Substitutions in a helical minibinder against a DUF1492 domain-containing protein

The binder covers a long, mostly helical face of the DUF1492 domain-containing protein, where aliphatic side chains lie among charged ones. It is a 63-residue minibinder, two helices joined by a loop.

Target sequence: MGRNQTKADMLLKELKAIKTNTIELEKDIEATRGSVLSSPQWNDMKVSGGIKQSQTDKNVAIIDRCDTQIEQIQKNLKRKSEILKMIYQLEDKEHQNVLLAGYVNCETFDDACDSLKMSKAKYFTIKRKAIEKLNILI

Starting binder: MEEEKIIKILSIPLSITIVILRVIEKFDSNDDPIDDDIIEELYEKLVQFKEELKEIKKEIEGS

Predicted structure:
């Protein structure tokens, strides 16, 4: 039976998920900034006696969205830093580079191999050893 | 409308947040890992931004 996922495997998957989520958050924040710079006059066109109340509720919702976005960034930054510190504790620099390429710098393991100019066989052999060493540290 | 102008001020800290994210993305470089003190400083800037959001919200709700 092949080796089941370890704590290090799960930690590295979390790191990759943080990378993806951070990219999506950046896009969401850019969209929120664009929305803020555009005039939000269109709620005013469905007019009854509640124009000011409706606009204030919309603006508060925008502020709450910003708060949620920033909170998620803070969580991602802190957790990413914690995981990266564990990877940087590995003694072998090649082990560090293989994990960073696969879980942080590149979207796929194939791209990681290309980035490191390394065969797939060599990449996964080193990755397996790096994960084994990382499991000892966590 | 003053409320609309207050909301547009959010564009500034949102732009700063995007810059912070892009700086953090460079921390992925194998050649130049960033100092923990710098990461903590960026985290504190985000805390300051969240406090500014609270102040803006209070101003709008108090208007």
């Amino acid at each position: 039976m092949g080796r089941n996922q370890t704590k290090a495997d799960m930690l590295l998957k979390e790191l990759k998920a943080i990378k993806t989520n951070t990219i999506e958050l950046e896009k969401d924040i850019e969209a929120t900034r664009g929305s803020v710079l555009s005039s939000p006059q269109w709620n005013d066109m469905k007019v009854s006696g509640g124009i000011k109340q409706s606009q204030t509720d919309k603006n508060v919702a925008i502020i709450d969205r910003c708060d949620t976005q920033i909170e998620q960034i803070q969580k991602n930054l802190k957790r990413k830093s914690e995981i990266l510190k564990m990877i940087y504790q590995l003694e072998d620099k090649e082990h560090q580079n293989v994990l960073l390429a696969g879980y942080v710098n590149c979207e796929t393991f194939d791209d990681a191999c290309d980035s490191l100019k390394m065969s797939k066989a060599k990449y996964f052999t080193i990755k397996r050893k790096a994960i084994e060493k990382l499991n000892i540290l966590i | 409308m003053e409320e609309e102008k207050i909301i547009k001020i959010l564009s500034i800290p949102l732009s700063i947040t995007i810059v912070i994210l892009r700086v953090i993305e460079k921390f992925d470089s194998n050649d130049d890992p960033i100092d923990d003190d710098i990461i903590e400083e960026l985290y504190e800037k985000l805390v300051q931004f969240k406090e500014e959001l609270k102040e803006i919200k209070k101003e709008i709700e108090g208007s």

All structures and outcomes here are computational predictions about the interface, and none is measured. Each trial modifies the incumbent, the best design so far, and is compared with it.

Trial 1. E4V replaces a first-helix glutamate that has no steady hold on the target. With valine in place, predicted binding is neither tighter nor weaker. The valine finds no partner either, which probably explains the indifference.

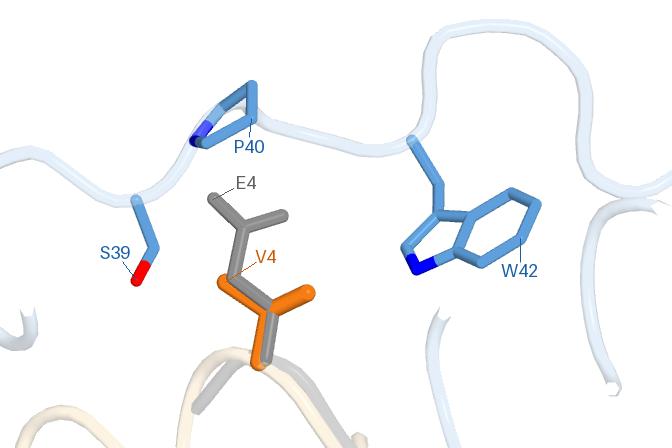
E4V near target S39, P40 and W42, with the old side chain gray, the new one orange and target residues blue. The close-ups each come from a single predicted structure, whose polar contacts are dashed; the description keeps to bonds found in a majority of the models.

Trial 2. I7L, I39L and K50L come together. Binder I7 rests against target N59 and I63, binder I39 against target L77 and S81, and binder K50 lies over target I70 while salt-bridging target D67. The computed outcome is strongly negative, with no reliable placement of the binder. Losing the salt bridge is a plausible cause, but the substitutions cannot be separated.

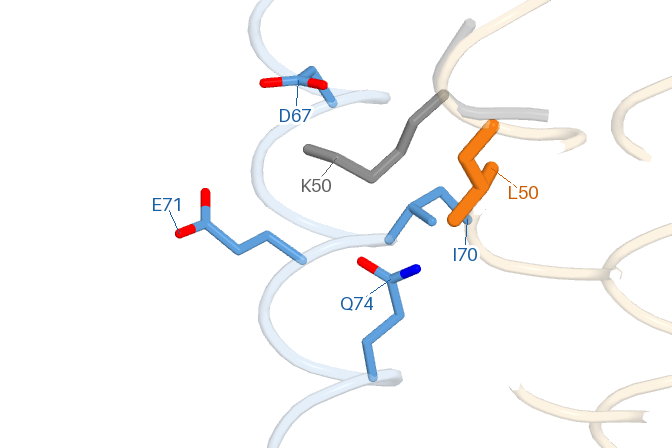
K50L laid onto the earlier design's pose, with target D67, I70, E71 and Q74.

Trial 3. K8E reverses the charge of a first-helix residue that grazes target V36 and L37. The substitution leaves predicted affinity about the same. Glutamate still brushes V36, and charge seems to matter little at this edge.

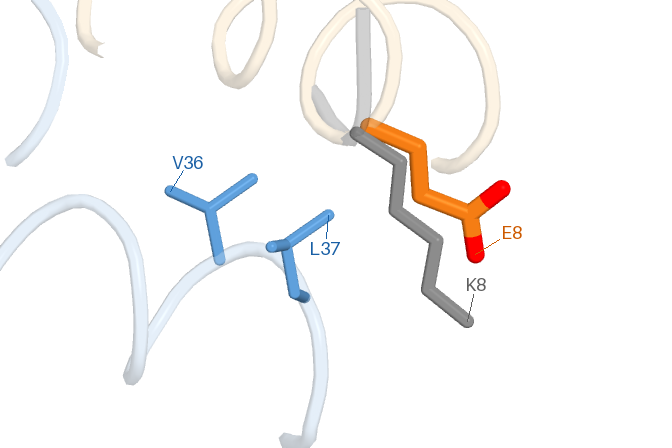
K8E with target V36 and L37.

Trial 4. I56L alters a second-helix residue in faint contact with target I63. Once it is introduced, the design is predicted to bind more weakly. Yet leucine sits more fully against I63, and binder T17 gains target I73, so the contacts do not explain the loss.

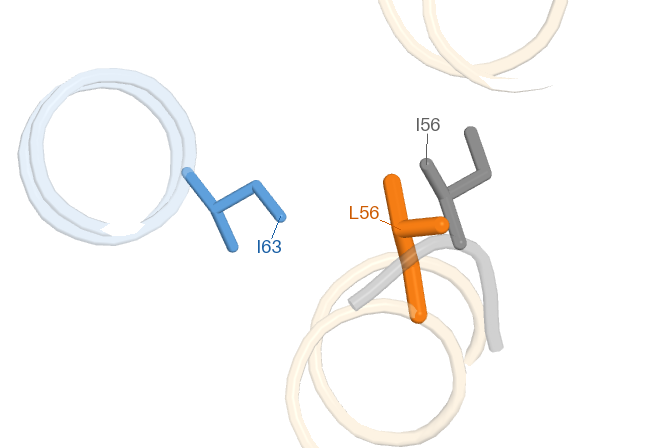
I56L with target I63.

Trial 5. E25H, Y43W and K50D are combined. Binder E25 sits near the like-charged target E26, binder Y43 lies against target Q74 and L77, and binder K50 pairs with target D67. Computed binding is far worse than the incumbent's, and no dependable pose emerges. Aspartate would face D67 with the same charge, though the other substitutions may contribute.

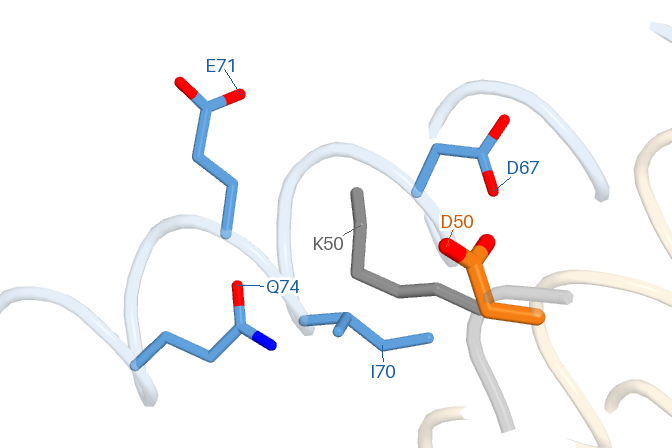
K50D with target D67, I70, E71 and Q74.

Trial 6. E3K replaces a glutamate near the binder's N-terminus that lies against target T56 and hydrogen-bonds to it. The substitution compromises predicted affinity. Lysine only skims target S39. Although binder I24 gains a backbone hydrogen bond to target K80 and binder F27 reaches target L84, losing the T56 anchor apparently costs more.

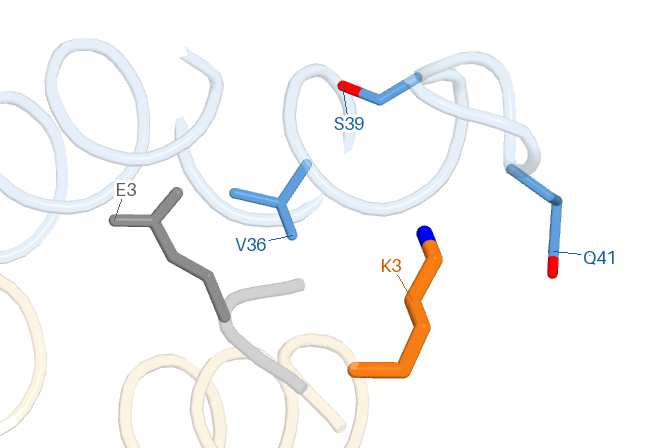
E3K with target V36, S39 and Q41, the old binder laid onto the new pose.

Trial 7. L14V shortens a first-helix side chain nestled among target T32, R33 and C66. With valine there, the modelled binding is weaker. Only a light touch on R33 remains and the pose shifts, suggesting that leucine's reach helps seat the helix.

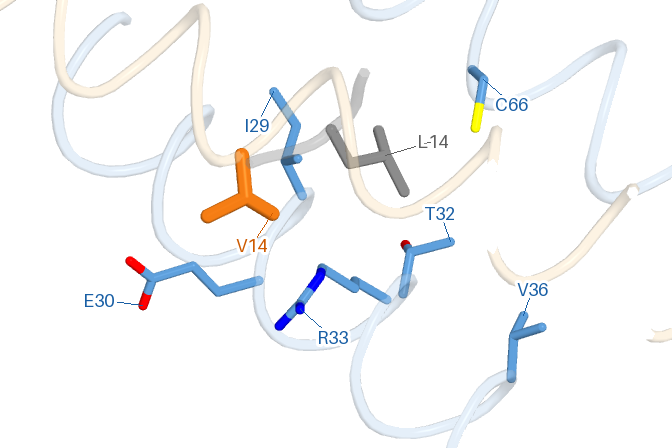
L14V with target I29, T32, R33 and C66.

Trial 8. S15Y, L21W and D28Q are made together. Binder S15 grazes target R33, and binder L21 lies against target E26 and I73. In the loop, D28 touches target V104 and salt-bridges target K19 and K80. The computed effect is negative. The pose shifts: tyrosine finds no steady partner, tryptophan skims target E26 and E30, and glutamine brushes target T22, while binder I16 reaches target C66. Excess bulk or lost salt bridges could be responsible.

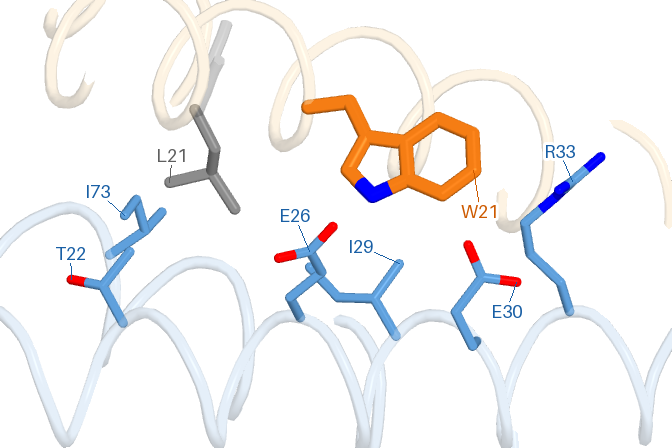
L21W with target T22, E26, I29, E30, R33 and I73.

Trial 9. E3L, Y43I and I56V alter, respectively, the hydrogen bond to target T56, the ring against target Q74 and L77, and the faint contact with target I63. Together they lower predicted affinity. Leucine only grazes target Q55 and N59, isoleucine turns to target K78, and both the valine and binder L10 settle against I63. The added packing may not repay the lost contacts, though no substitution is isolated.

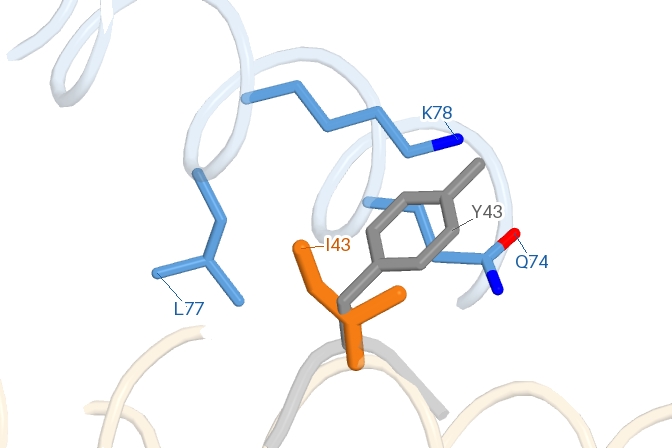
Y43I with target Q74, L77 and K78.

Trial 10. E4R puts a positive charge in place of the unengaged first-helix glutamate. Once it is introduced, predicted binding is essentially unchanged. Arginine merely brushes target Q41, so this position again looks peripheral.

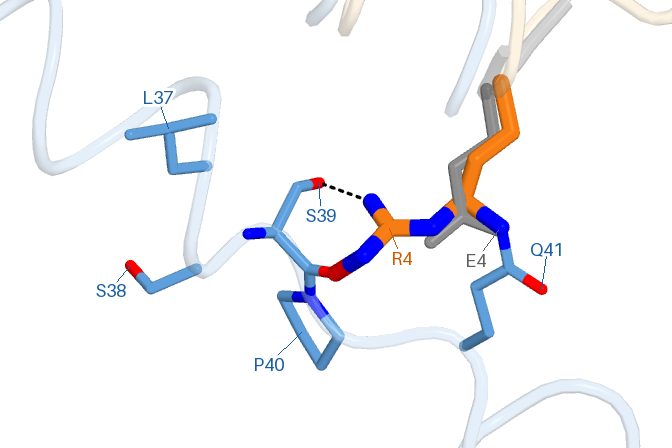
E4R with target L37, S39, P40 and Q41.

Trial 11. E3T, I7S and K8V reshape the start of the first helix, where these residues meet target T56, N59 and I63, and lightly V36 and L37. The computed outcome is negative. Threonine now lies against target W42, serine rests on V36 and hydrogen-bonds to its backbone, and valine loses contact. Binder L10 picks up I63. These new partners seem a poor exchange for T56 and N59.

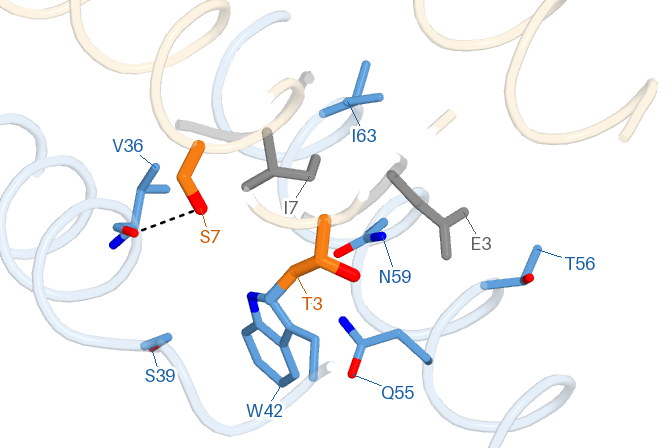
I7S and E3T with target V36, W42, T56, N59 and I63.

Trial 12. K8E and L10I, both beside target V36, accompany L46K, which replaces a second-helix leucine set against target I70, I73 and Q74. The combination sharply reduces predicted affinity and leaves the pose unresolved. K8E alone is neutral, so suspicion falls on the other two, especially a charge driven into a hydrophobic patch.

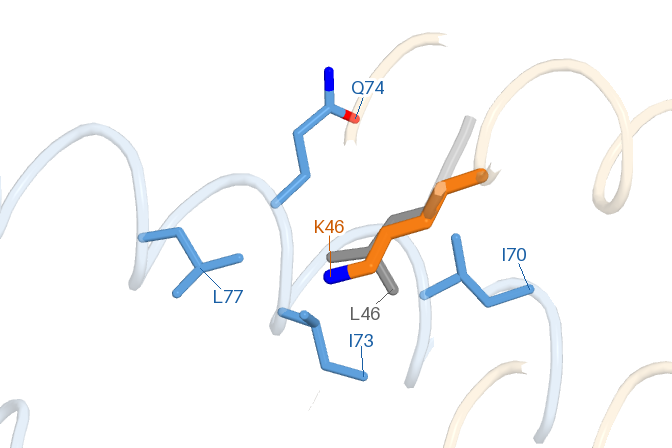
L46K with target I70, I73, Q74 and L77.

Trial 13. K50F alone replaces the lysine that covers target I70 and pairs with target D67. With phenylalanine there, predicted binding is far weaker, and no trustworthy pose is found. Lysine probably fits because it offers both an aliphatic stem for I70 and a charge for D67, a combination that leucine and aspartate also lack.

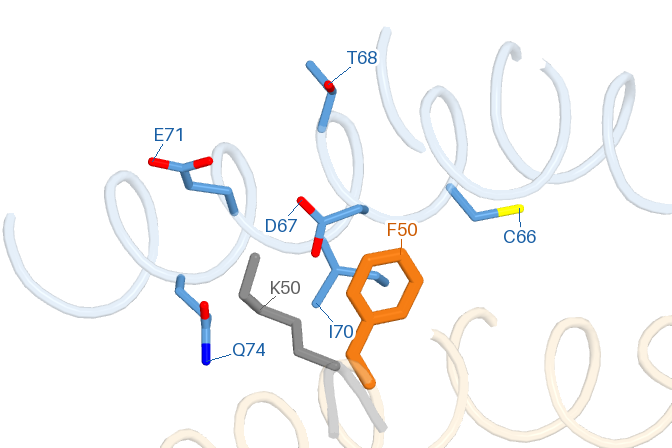
K50F laid onto the earlier design's pose, with target D67, I70, E71 and Q74.

Trial 14. I24V removes a methyl group from a residue late in the first helix that rests against target L77. The computed outcome is positive, and this design becomes the incumbent. Valine keeps the same partner; it may fit more comfortably, but the contacts do not show why.

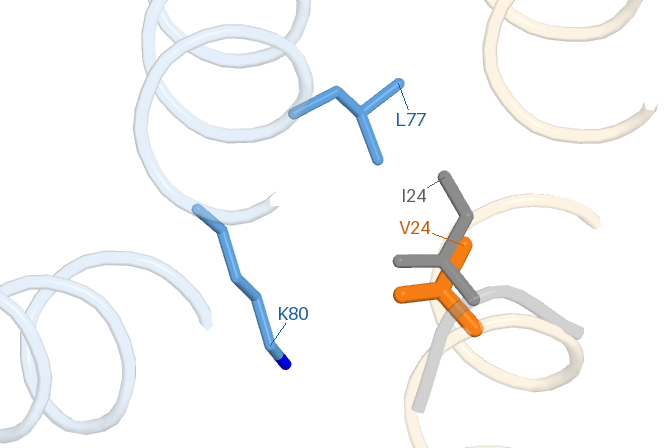
I24V with target L77 and K80.

Trial 15. E4M, L10K and L53V are combined. In the incumbent, binder E4 now lies against target W42, binder L10 against target V36, and binder L53 against target I63, C66 and D67. Predicted affinity falls steeply, with no credible pose. A charge beside V36 or a shorter side chain at binder position 53 could each disrupt hydrophobic packing.

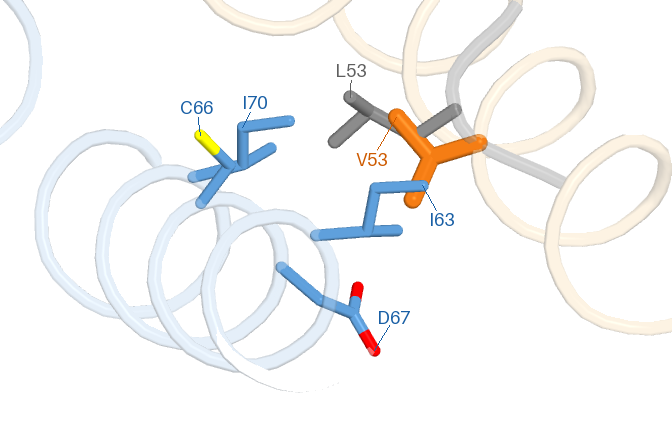
L53V with target I63, C66, D67 and I70.

Trial 16. D28G and S29K change the loop, and E44N the second helix. Binder D28 salt-bridges target K80 and touches target V104, binder S29 grazes target N105, and binder E44 has no steady partner. Together they give tighter predicted binding, and all are carried forward.

Glycine lies lightly against target L84, Y88, L100, V104 and N105, lysine rests on N105, and asparagine stays free. Binder V24 and E25 gain backbone hydrogen bonds to K80, E25 leaves the like-charged target E26, and binder L21 reaches target L25. Binder L14 loses target I29, and binder P33 loses Y88. Glycine's flexibility may let the loop resettle, but credit belongs to the set.

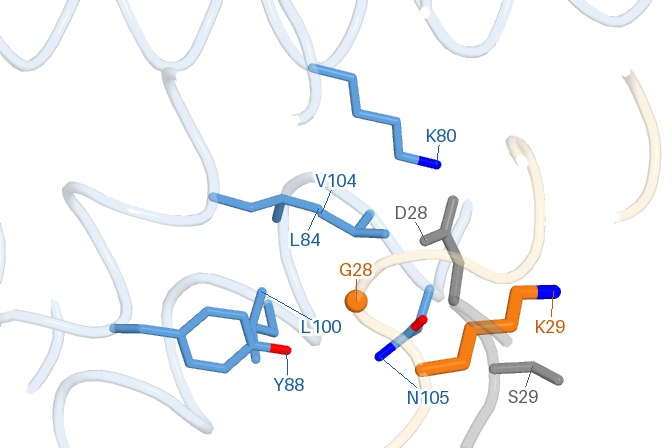
D28G and S29K with target K80, L84, Y88, V104 and N105.

Trial 17. F49I replaces a second-helix ring that only brushes target I70. Computed binding improves, making this the incumbent. Isoleucine's contact is just as light, but binder L14 regains target I29 and binder L42 reaches target L77, while binder L10 loses target V36. The benefit is probably indirect, through repacking of the helices.

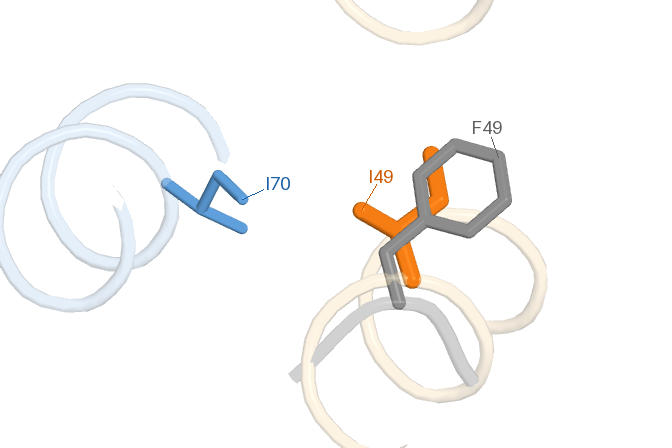
F49I with target I70.

Trial 18. T17V swaps a hydroxyl for a methyl on a first-helix residue lightly touching target I29, I70 and I73. Predicted affinity is essentially unchanged, so the incumbent stands. Valine sits more firmly against I29 and I70, but binder I18 loses target R33 and binder K29 nears the like-charged target K19, perhaps cancelling the gain.

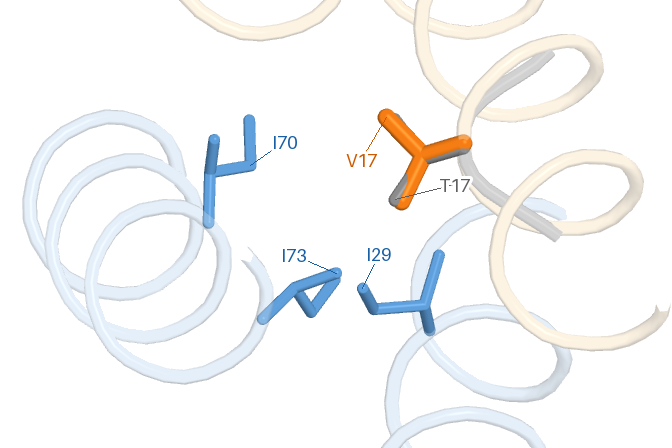
T17V with target I29, I70 and I73.

The best design carries I24V, D28G, S29K, E44N and F49I. It has a confidently modelled interface and is predicted to bind far better than the start.

Final binder: MEEEKIIKILSIPLSITIVILRVVEKFGKNDDPIDDDIIEELYNKLVQIKEELKEIKKEIEGS

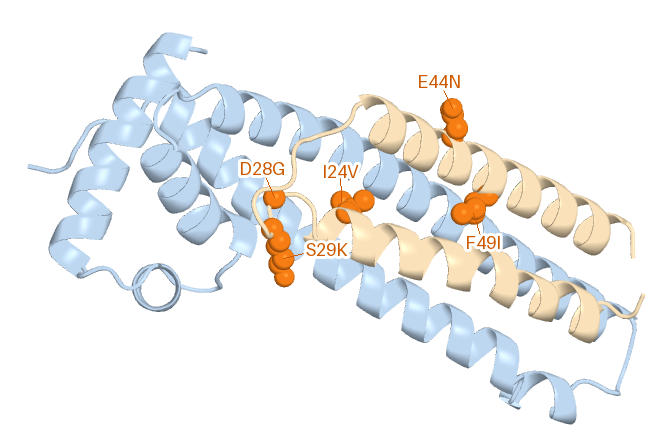
The final complex, target pale blue and binder pale orange, with side chains that differ from the start as orange spheres.

For this target, the predictions favor a hydrophobic strip edged with complementary charges. The clearest single-substitution evidence supports binder K50 over target I70 and D67, a full-length leucine at 14 against target T32, R33 and C66, and glutamate at 3 for target T56. Binder I7, L10, L21, Y43, L46 and L53 are worth keeping as nonpolar side chains, though they change only in combinations. In the final model, binder R22, D36 and K57 add salt bridges to target E26 and E30, K85, and D64, respectively.

The predictions also favor smaller branched residues at binder positions 24 and 49, and the glycine-containing loop with its accompanying substitutions, where the nearby backbone engages target K80. Positions 4 and 8 tolerate the single substitutions tried. They argue against replacing K50, shortening L14 or exchanging I56 for leucine and, less certainly, against putting charges into the hydrophobic strip.